# Tuning a nanobody against a sponge glutathione S-transferase

The target is glutathione S-transferase 1-like from Dysidea avara: MASYRLYYYDVRGRAENIRLLFAQAGVKYEDIRFGKEEWTAKYKSEASFGRCPFLVVDGTTKISGSANIIRYLGEKFGMAGKDEIGNALLGGTSDYLDDLIAHLTTLFFASDEEKVKLAAEFKEKTVPQMFPVLQKHVKDGHFIGSNGKLSWLDIHAFNLINDISKRFCVNLADYPELKKLVDEVGSLPNIKKWIETRPKTDA

The starting binder is a nanobody: QVQLVESGGGLVQAGGSLRLSCAASGISFRGSIMAWYRQDPGKQRALVARIIKPNTTYYDDSVKGRFTISRDNAKNTVHLQMNSLKPEDTAVYYCNAADEDEMSQYWGQGTQVTVSS

The predicted pose of the binder on its target:
């Protein structure tokens, strides 16, 4: 049995998708949460590229990058593409989600005054631009590439879209294929249990 | 140590152009969100333009269509091409970098842009 330690700040952030995947898989891991002082003093030098999140497998192998880690675990736990092309399709859609994540990151760093304007633009322009494009890659509640089965990308996107819907009051009824994916992932017993019991953080 | 150094400011007549540059060091530039802010006397800094990657940009409505932000990851520089300048564009312009891995942001010292009527 492999051992896993996940290292990230004490927030949902770029590690929560990975935590949700572990929960769905029912795989035990250590959820190591640090502050900025601990990152600077200790954990940055332990990360392969000075980047977080990072995953330590069997105490020796270090894997970096939020999307890279969740994809690796998805493939290992049987929540990936049908085949090589399916994995490439999931990966390409994940790259598109990185653009959406970047918009959220700009809001995280924005001043209080700037946040009001940027949040309105995100809800009124960015979401209506990107969600329809993303939705075209969903079929029957799953991203294209996994042959109709739950994948790491479904969980990754669930985390992102569910958060967006709540934070910006986006009505997912306007995006029925995305809503179906979000509702189905959110109803999974292990996902639901994690969300109910996880540490409460602002981000 | 993170440093952001702006250049390219100066005095220009209305309708003219300037190109601001910001040289970044001590950060993971390719992974950083880069931005230009402006500050008017007695006011807080306001976002002018932001770039996450070459085709992922944001512009304040007052400069949209006139200003273009770009980045050169090979040279660790971000630029602001400022066309059709107006006296209202007169301000100190600051380079900004946001680093997600450090959960920190950094500022340059600023460069003055003055547009005469």
């Amino acid at each position: 049995m492999a051992s896993y330690r996940l290292y990230y700040y004490d927030v949902r952030g770029r590690a929560e998708n990975i935590r949700l995947l572990f929960a769905q898989a029912g795989v035990k891991y250590e959820d190591i949460r640090f502050g900025k002082e601990e990152w600077t003093a200790k954990y940055k030098s332990e990360a392969s590229f000075g980047r977080c999140p990072f995953l330590v497998v069997d105490g020796t192998t270090k894997i970096s990058g939020s999307a890279n880690i969740i994809r690796y675990l998805g493939e290992k736990f049987g929540m990936a593409g049908k085949d090589e092309i399916g994995n490439a399709l999931l990966g390409g859609t994940s790259d598109y989600l990185d653009d959406l994540i970047a918009h959220l990151t700009t809001l995280f760093f924005a001043s209080d005054e700037e946040k009001v304007k940027l949040a309105a633009e995100f809800k009124e322009k960015t979401v209506p631009q990107m969600f329809p494009v993303l939705q075209k890659h969903v079929k029957d509640g799953h991203f294209i590439g996994s042959n109709g089965k739950l994948s790491w990308l479904d969980i990754h996107a669930f985390n992102l879209i569910n958060d967006i819907s709540k934070r910006f009051c986006v009505n997912l009824a306007d995006y029925p294929e995305l809503k179906k994916l979000v509702d189905e992932v959110g109803s999974l017993p292990n996902i639901k249990k994690w969300i109910e019991t996880r540490p409460k953080t602002d981000a | 140590q993170v440093q952001l150094v702006e250049s390219g400011g100066g005095l220009v007549q209305a309708g003219g152009s300037l190109r601001l540059s910001c040289a970044a060091s001590g950060i993971s530039f390719r992974g950083s969100i880069m931005a230009w802010y402006r500050q008017d006397p007695g006011k807080q800094r306001a976002l002018v333009a932001r770039i996450i990657k070459p085709n992922t940009t944001y512009y304040d409505d007052s400069v949209k269509g006139r200003f273009t932000i770009s980045r050169d990851n090979a040279k660790n520089t971000v630029h602001l091409q400022m066309n059709s300048l107006k006296p209202e564009d007169t301000a100190v312009y600051y380079c900004n970098a946001a680093d997600e891995d450090e959960m920190s942001q950094y500022w340059g010292q600023g460069t003055q842009v003055t547009v005469s009527s």

Numbering runs sequentially along each chain, without an antibody scheme. The structures and binding effects, however plausible, are computed rather than measured.

The binder's CDR3 reaches target Tyr9, Arg14, Trp39, Lys44 and the loop around Arg51. CDR1, CDR2 and the framework meet a largely helical stretch from target Asp99 to Glu121. Each round mutates the running best, and only improvements carry forward.

## Round 1: Y58K, E102W, M103I

Problem: What do Y58K, E102W and M103I do to binding?

Solution: They sharply weaken predicted binding. Originally, binder Tyr58 rests on target Leu118 and Glu121, Glu102 salt-bridges target Lys44, and Met103 meets target Tyr9 and Phe108. Tryptophan cannot supply that negative charge, but with no reliable pose, the cause stays open.

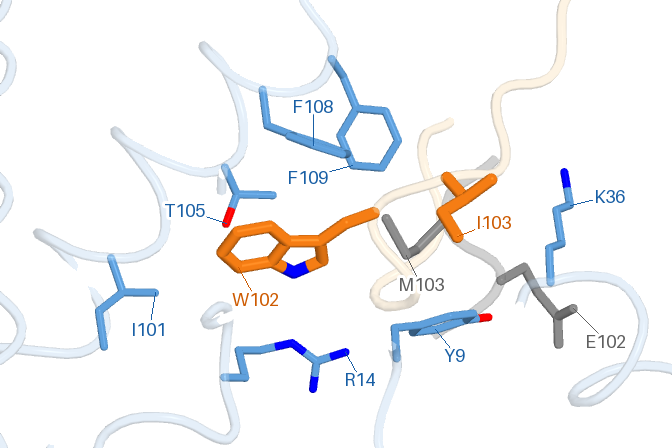
E102W and M103I laid onto the earlier pose near target Tyr9 and Phe108, with old side chains gray, new ones orange and target residues blue. Here and below, any dashes link polar atoms that lie close in one sampled model; only those that persist from model to model count as bonds in the text.

## Round 2: S28T, I33T, Y58V

Problem: Is the S28T, I33T, Y58V variant better, worse or tied?

Solution: Worse, by prediction. In CDR1, position 28 loses a faint contact, and Thr33 only grazes target Thr105 and Thr106, where isoleucine packed. Val58 leaves target Leu118 and Glu121, and both polar links to target Glu114 disappear. Thinner packing may be responsible.

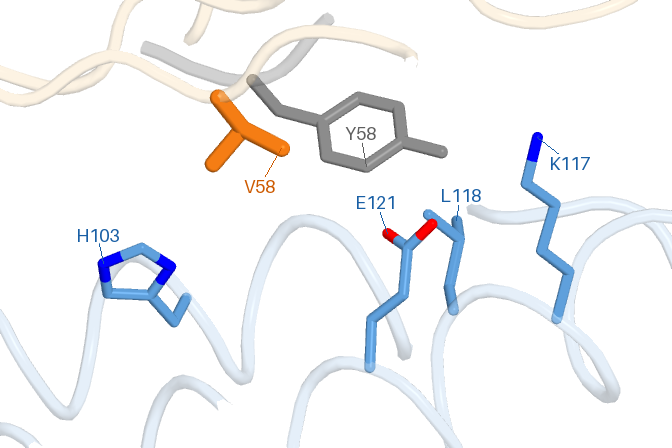
Y58V with target His103, Leu118 and Glu121.

## Round 3: K53F, A98G, D101E

Problem: Do K53F, A98G and D101E make a better or worse binder?

Solution: A far worse one, as modelled, with no dependable placement. Binder Lys53 had paired with target Asp99, and Ala98 touched target Phe109. Binder Asp101 salt-bridged target Arg14 and hydrogen-bonded target Cys52's backbone. Glutamate keeps the charge but may be too long.

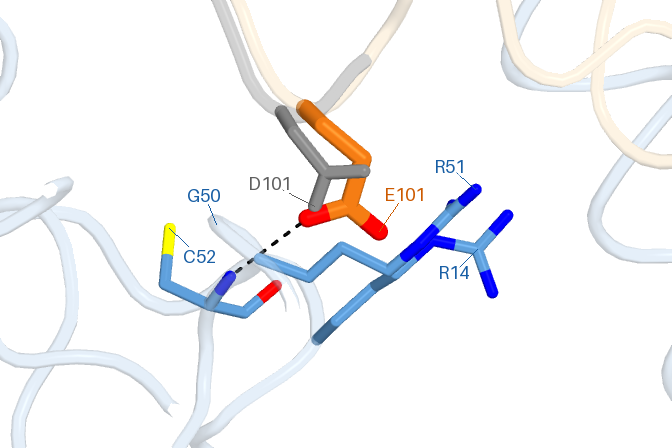
D101E beside target Arg14, Arg51 and Cys52.

## Round 4: K53Y, D101E

Problem: Are K53Y and D101E likely to harm binding?

Solution: Yes, the prediction is worse, and the pose is uncertain. Again an aromatic replaces the CDR2 lysine's charge while binder residue 101 lengthens, so the effects cannot be separated.

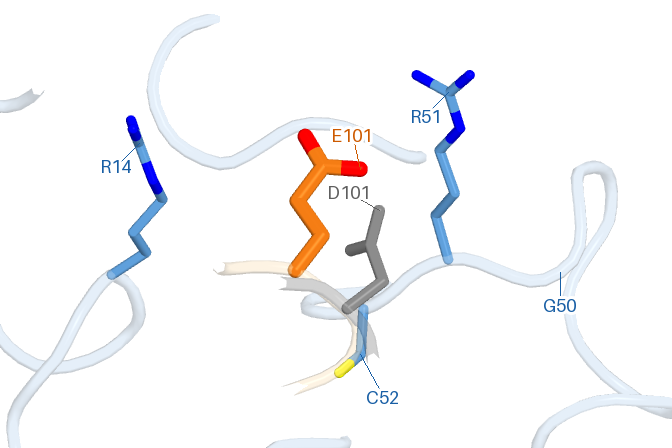
D101E near target Arg14 and Gly50 through Cys52.

## Round 5: S28I, I33T, Q105F

Problem: What do S28I, I33T and Q105F do to binding?

Solution: Computed binding falls steeply, leaving no trustworthy pose. Binder Ser28 was peripheral, but Ile33 supplied packing, and Gln105 hydrogen-bonded target Phe109's backbone. Phenylalanine's side chain cannot make that bond, though the contacts single out no culprit.

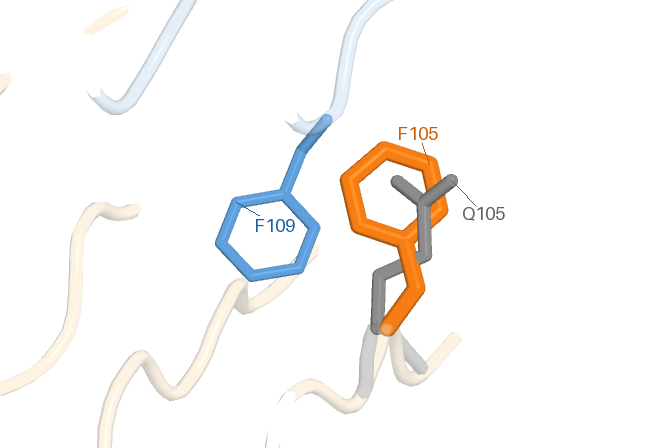
Q105F beside target Phe109.

## Round 6: E102F

Problem: How would you tag E102F: better, worse or tie?

Solution: Much worse in the model, which cannot place it reliably. This lone mutation removes the carboxylate that engaged target Trp39 and Lys44. A bulky, uncharged ring seems a poor substitute.

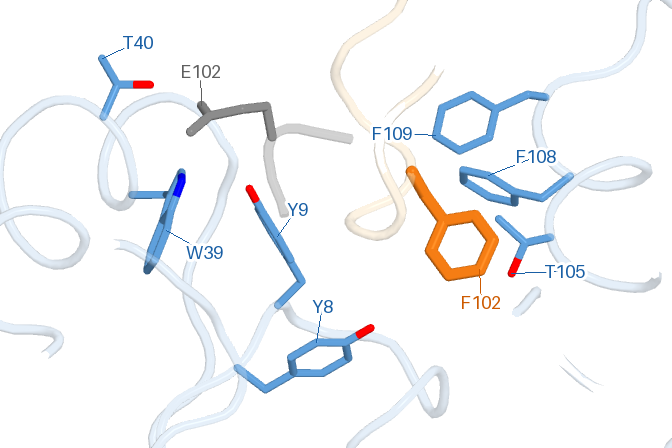
E102F laid onto the earlier pose near target Tyr9 and Trp39.

## Round 7: I52V

Problem: Does I52V make a better or worse binder?

Solution: Neither; predicted binding stays comparable, so isoleucine remains. One carbon shorter, binder Val52 keeps target Ala102 but loses Thr106. Binder Leu47's packing and Arg50's salt bridge with target Glu114 also go, apparently at little cost.

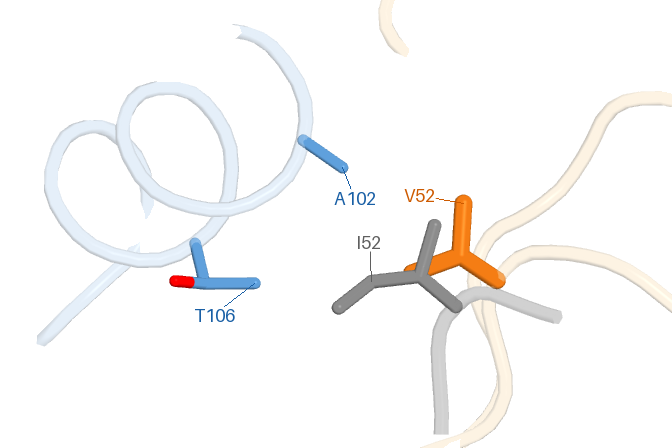
I52V with target Ala102 and Thr106.

## Round 8: D99G, D101Y, E102A

Problem: Are D99G, D101Y and E102A likely to be harmful?

Solution: Yes, severely, by prediction, and no convincing pose emerges. Three CDR3 acids vanish. Binder Asp99 only brushed target Phe109, but the others paired with target Arg14 and Lys44. Lost charge or tyrosine's bulk could contribute.

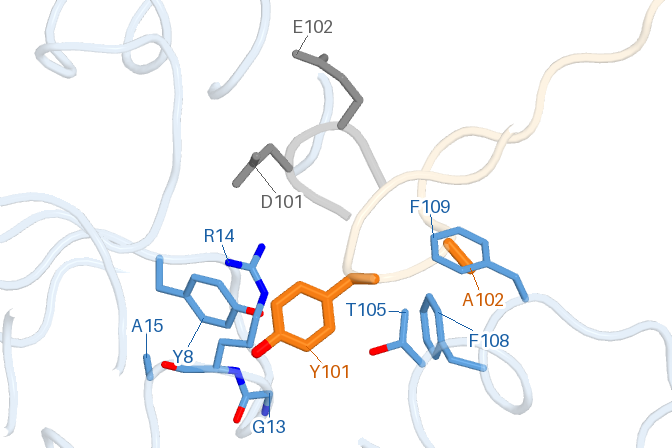
D101Y and E102A laid onto the earlier pose near target Tyr8 and Arg14.

## Round 9: T56S, D99F

Problem: What do T56S and D99F do to binding?

Solution: They are predicted to weaken it greatly, and placement becomes uncertain. Binder Thr56 and Asp99 hardly touched the target, so contacts don't explain this. The aspartate might help shape CDR3.

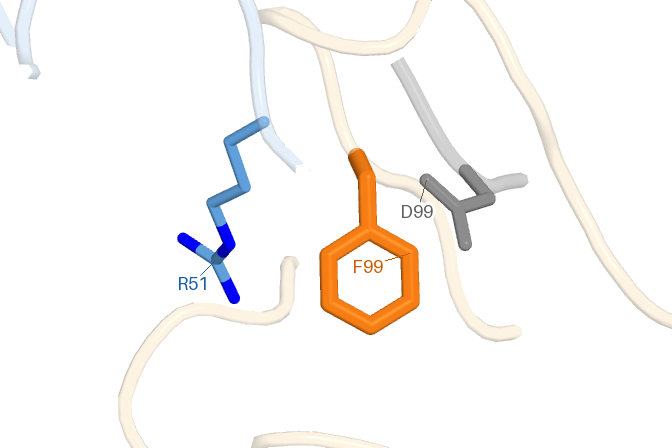
D99F near target Arg51.

## Round 10: T56R, E100S, S104D

Problem: Better, worse or tie for T56R, E100S and S104D?

Solution: Far worse, as computed, without a credible pose. Binder Glu100 had contacted target Arg14 and Thr105, and Ser104 hydrogen-bonded target Lys36. Serine may be too short at 100, while new charges at 56 and 104 complicate the picture.

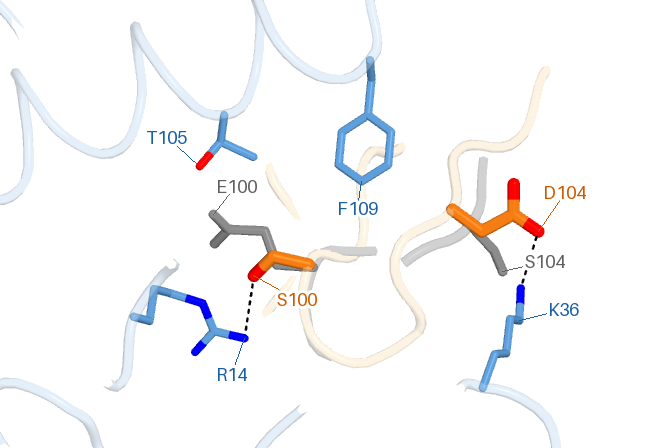
E100S and S104D with target Arg14, Lys36 and Thr105.

## Round 11: D99R, M103L

Problem: Do D99R and M103L yield a better or worse binder?

Solution: A much worse one is predicted, its position unresolved. Binder residue 99 reverses charge, and branched leucine replaces the flexible Met103 that lay against target Tyr9 and Phe108. Either could disturb CDR3's fit.

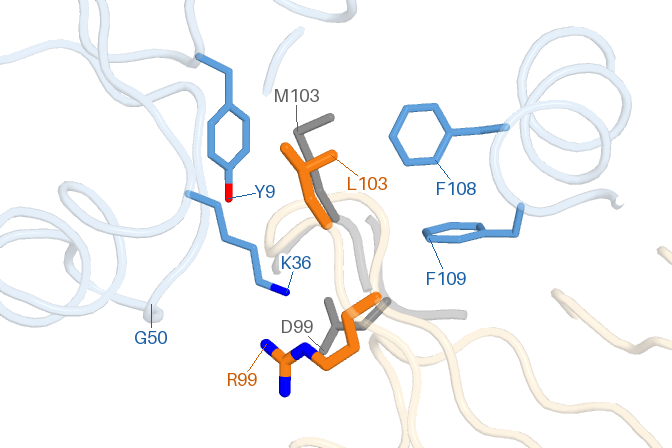
M103L and D99R with target Tyr9, Phe108 and Phe109.

## Round 12: R50D, Y58R, D101M

Problem: Are R50D, Y58R and D101M likely to hurt binding?

Solution: Yes, the modelled loss is large, with no clear pose. Binder Arg50 had salt-bridged target Glu114, which aspartate would probably repel. The binder also gives up Tyr58's ring and the compact Asp101.

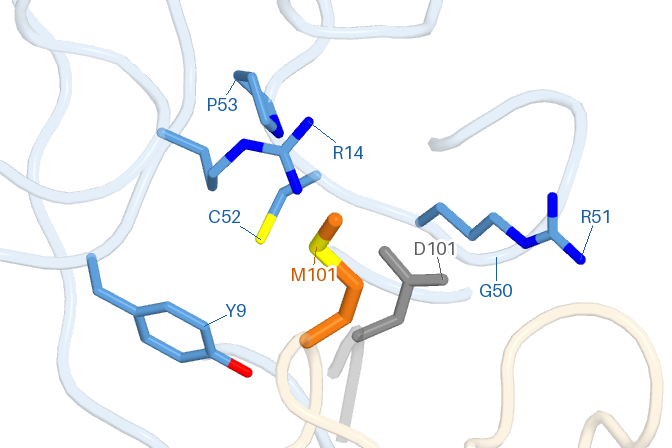
D101M near target Arg14, Arg51 and Cys52.

## Round 13: I52F, A98I, Q105N

Problem: What do I52F, A98I and Q105N do to binding?

Solution: They strengthen predicted binding and enter the running best. Binder Phe52 adds target His103 to its contacts with Ala102 and Thr106. Binder Ile98 spans target Thr106 and Phe109, while Asn105 still touches Phe109 but loses the backbone hydrogen bond. Larger hydrophobic side chains plausibly cover the helix better, though none is tested alone.

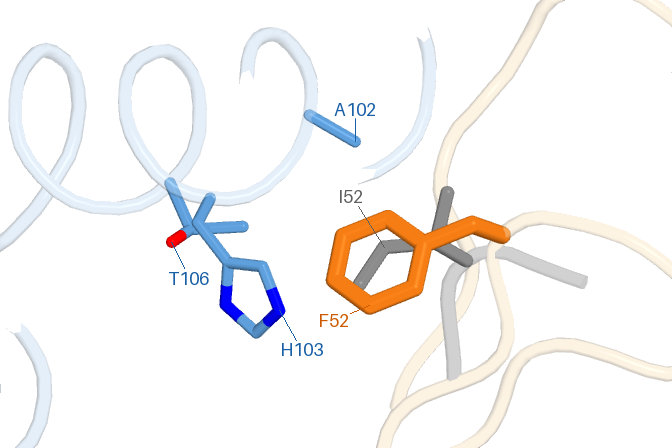
I52F against target Ala102, His103 and Thr106.

## Round 14: G31Y

Problem: Which tag fits G31Y: better, worse or tie?

Solution: Better, by prediction, so it carries forward. Binder Gly31 scarcely reached target Arg51, whereas tyrosine packs against it. Aromatic rings suit arginine's flat, charged end, which may outweigh binder Ile98 leaving target Thr106 and Glu100 losing its backbone bond to target Arg14.

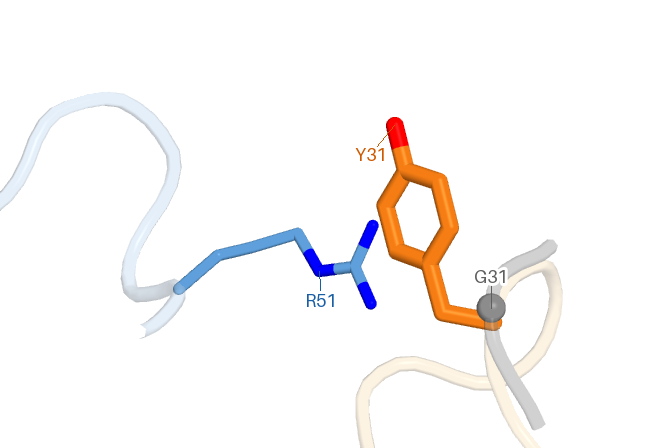
G31Y beside target Arg51.

## Round 15: P54S, Y58V, D101S

Problem: Do P54S, Y58V and D101S give a better or worse binder?

Solution: A better one, as modelled, and all three are kept. Binder Ser54 hydrogen-bonds target Asp99, where proline made no steady contact. Val58 gives up target Glu121. Ser101 loses a salt bridge, by now with target Arg51, but keeps its bond to target Cys52's backbone. Small size may matter more than charge at 101. Y58V also appeared in round 2, so a group's result cannot be pinned on each member.

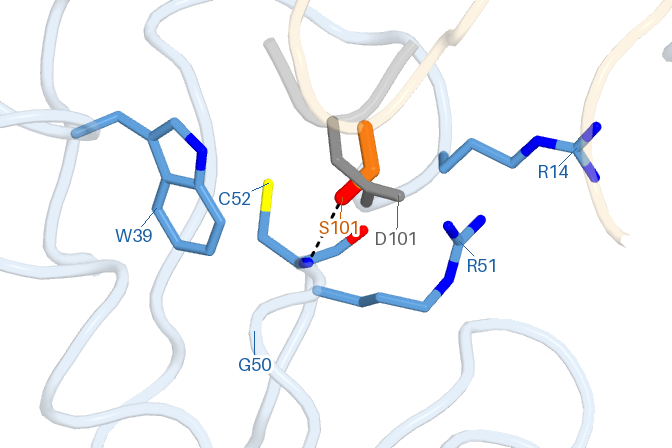
D101S with target Arg14, Arg51 and Cys52.

## Round 16: N55G, E102D

Problem: Are N55G and E102D likely to be harmful?

Solution: No, they are predicted to help, and both stay. Binder position 55 makes no steady contact either way. Binder Asp102 keeps the salt bridge with target Lys44, adds a hydrogen bond to Trp39, and bonds through its backbone to Tyr9 and Lys36. The shorter acid may seat the loop more snugly, although glycine could also contribute.

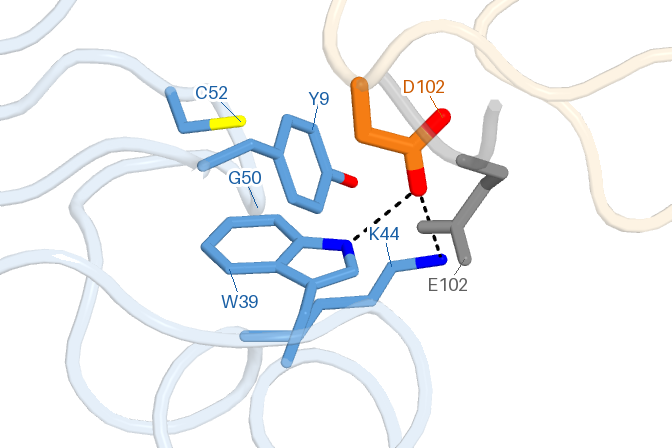
E102D among target Tyr9, Trp39 and Lys44.

## The resulting design

The overall best combines the mutations of rounds 13 through 16: QVQLVESGGGLVQAGGSLRLSCAASGISFRYSIMAWYRQDPGKQRALVARIFKSGTTVYDDSVKGRFTISRDNAKNTVHLQMNSLKPEDTAVYYCNAIDESDMSNYWGQGTQVTVSS

Its predicted binding is far better than the start's, and its interface is modelled with confidence.

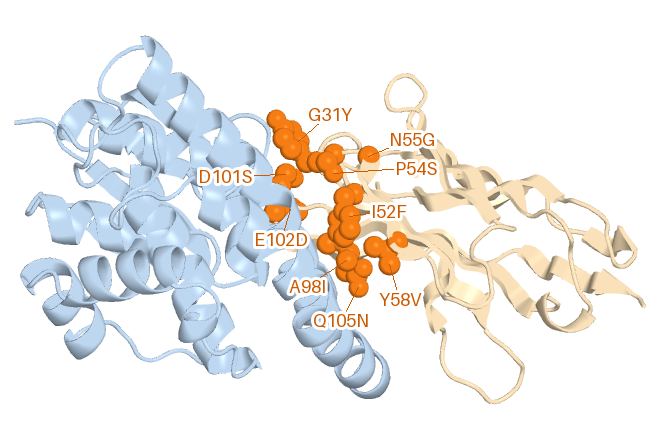
The final complex, with the target pale blue, the binder pale orange and changed side chains as orange spheres.

## What this target wants

In CDR3, the predictions favor a small residue at 101 beside target Cys52, and an acid at 102 facing target Trp39 and Lys44. Binder Glu100 pairs with target Arg14, while Met103 lies against target Phe108 and Phe109.

They also favor hydrophobic cover from binder Ile33, Phe52 and Ile98 around target Thr106, and tyrosine at 31 against target Arg51. Around the edges, binder Ser54 and Thr56 hydrogen-bond target Asp99, Tyr37 and Arg50 hold target Glu114, and Asp60 pairs with target Lys117.

The clearest thing to avoid is an aromatic at binder position 102. Longer side chains at 101, and replacements for binder Ile33, Lys53, Asp99 or Met103, also accompany predicted losses, though only in combination with other mutations.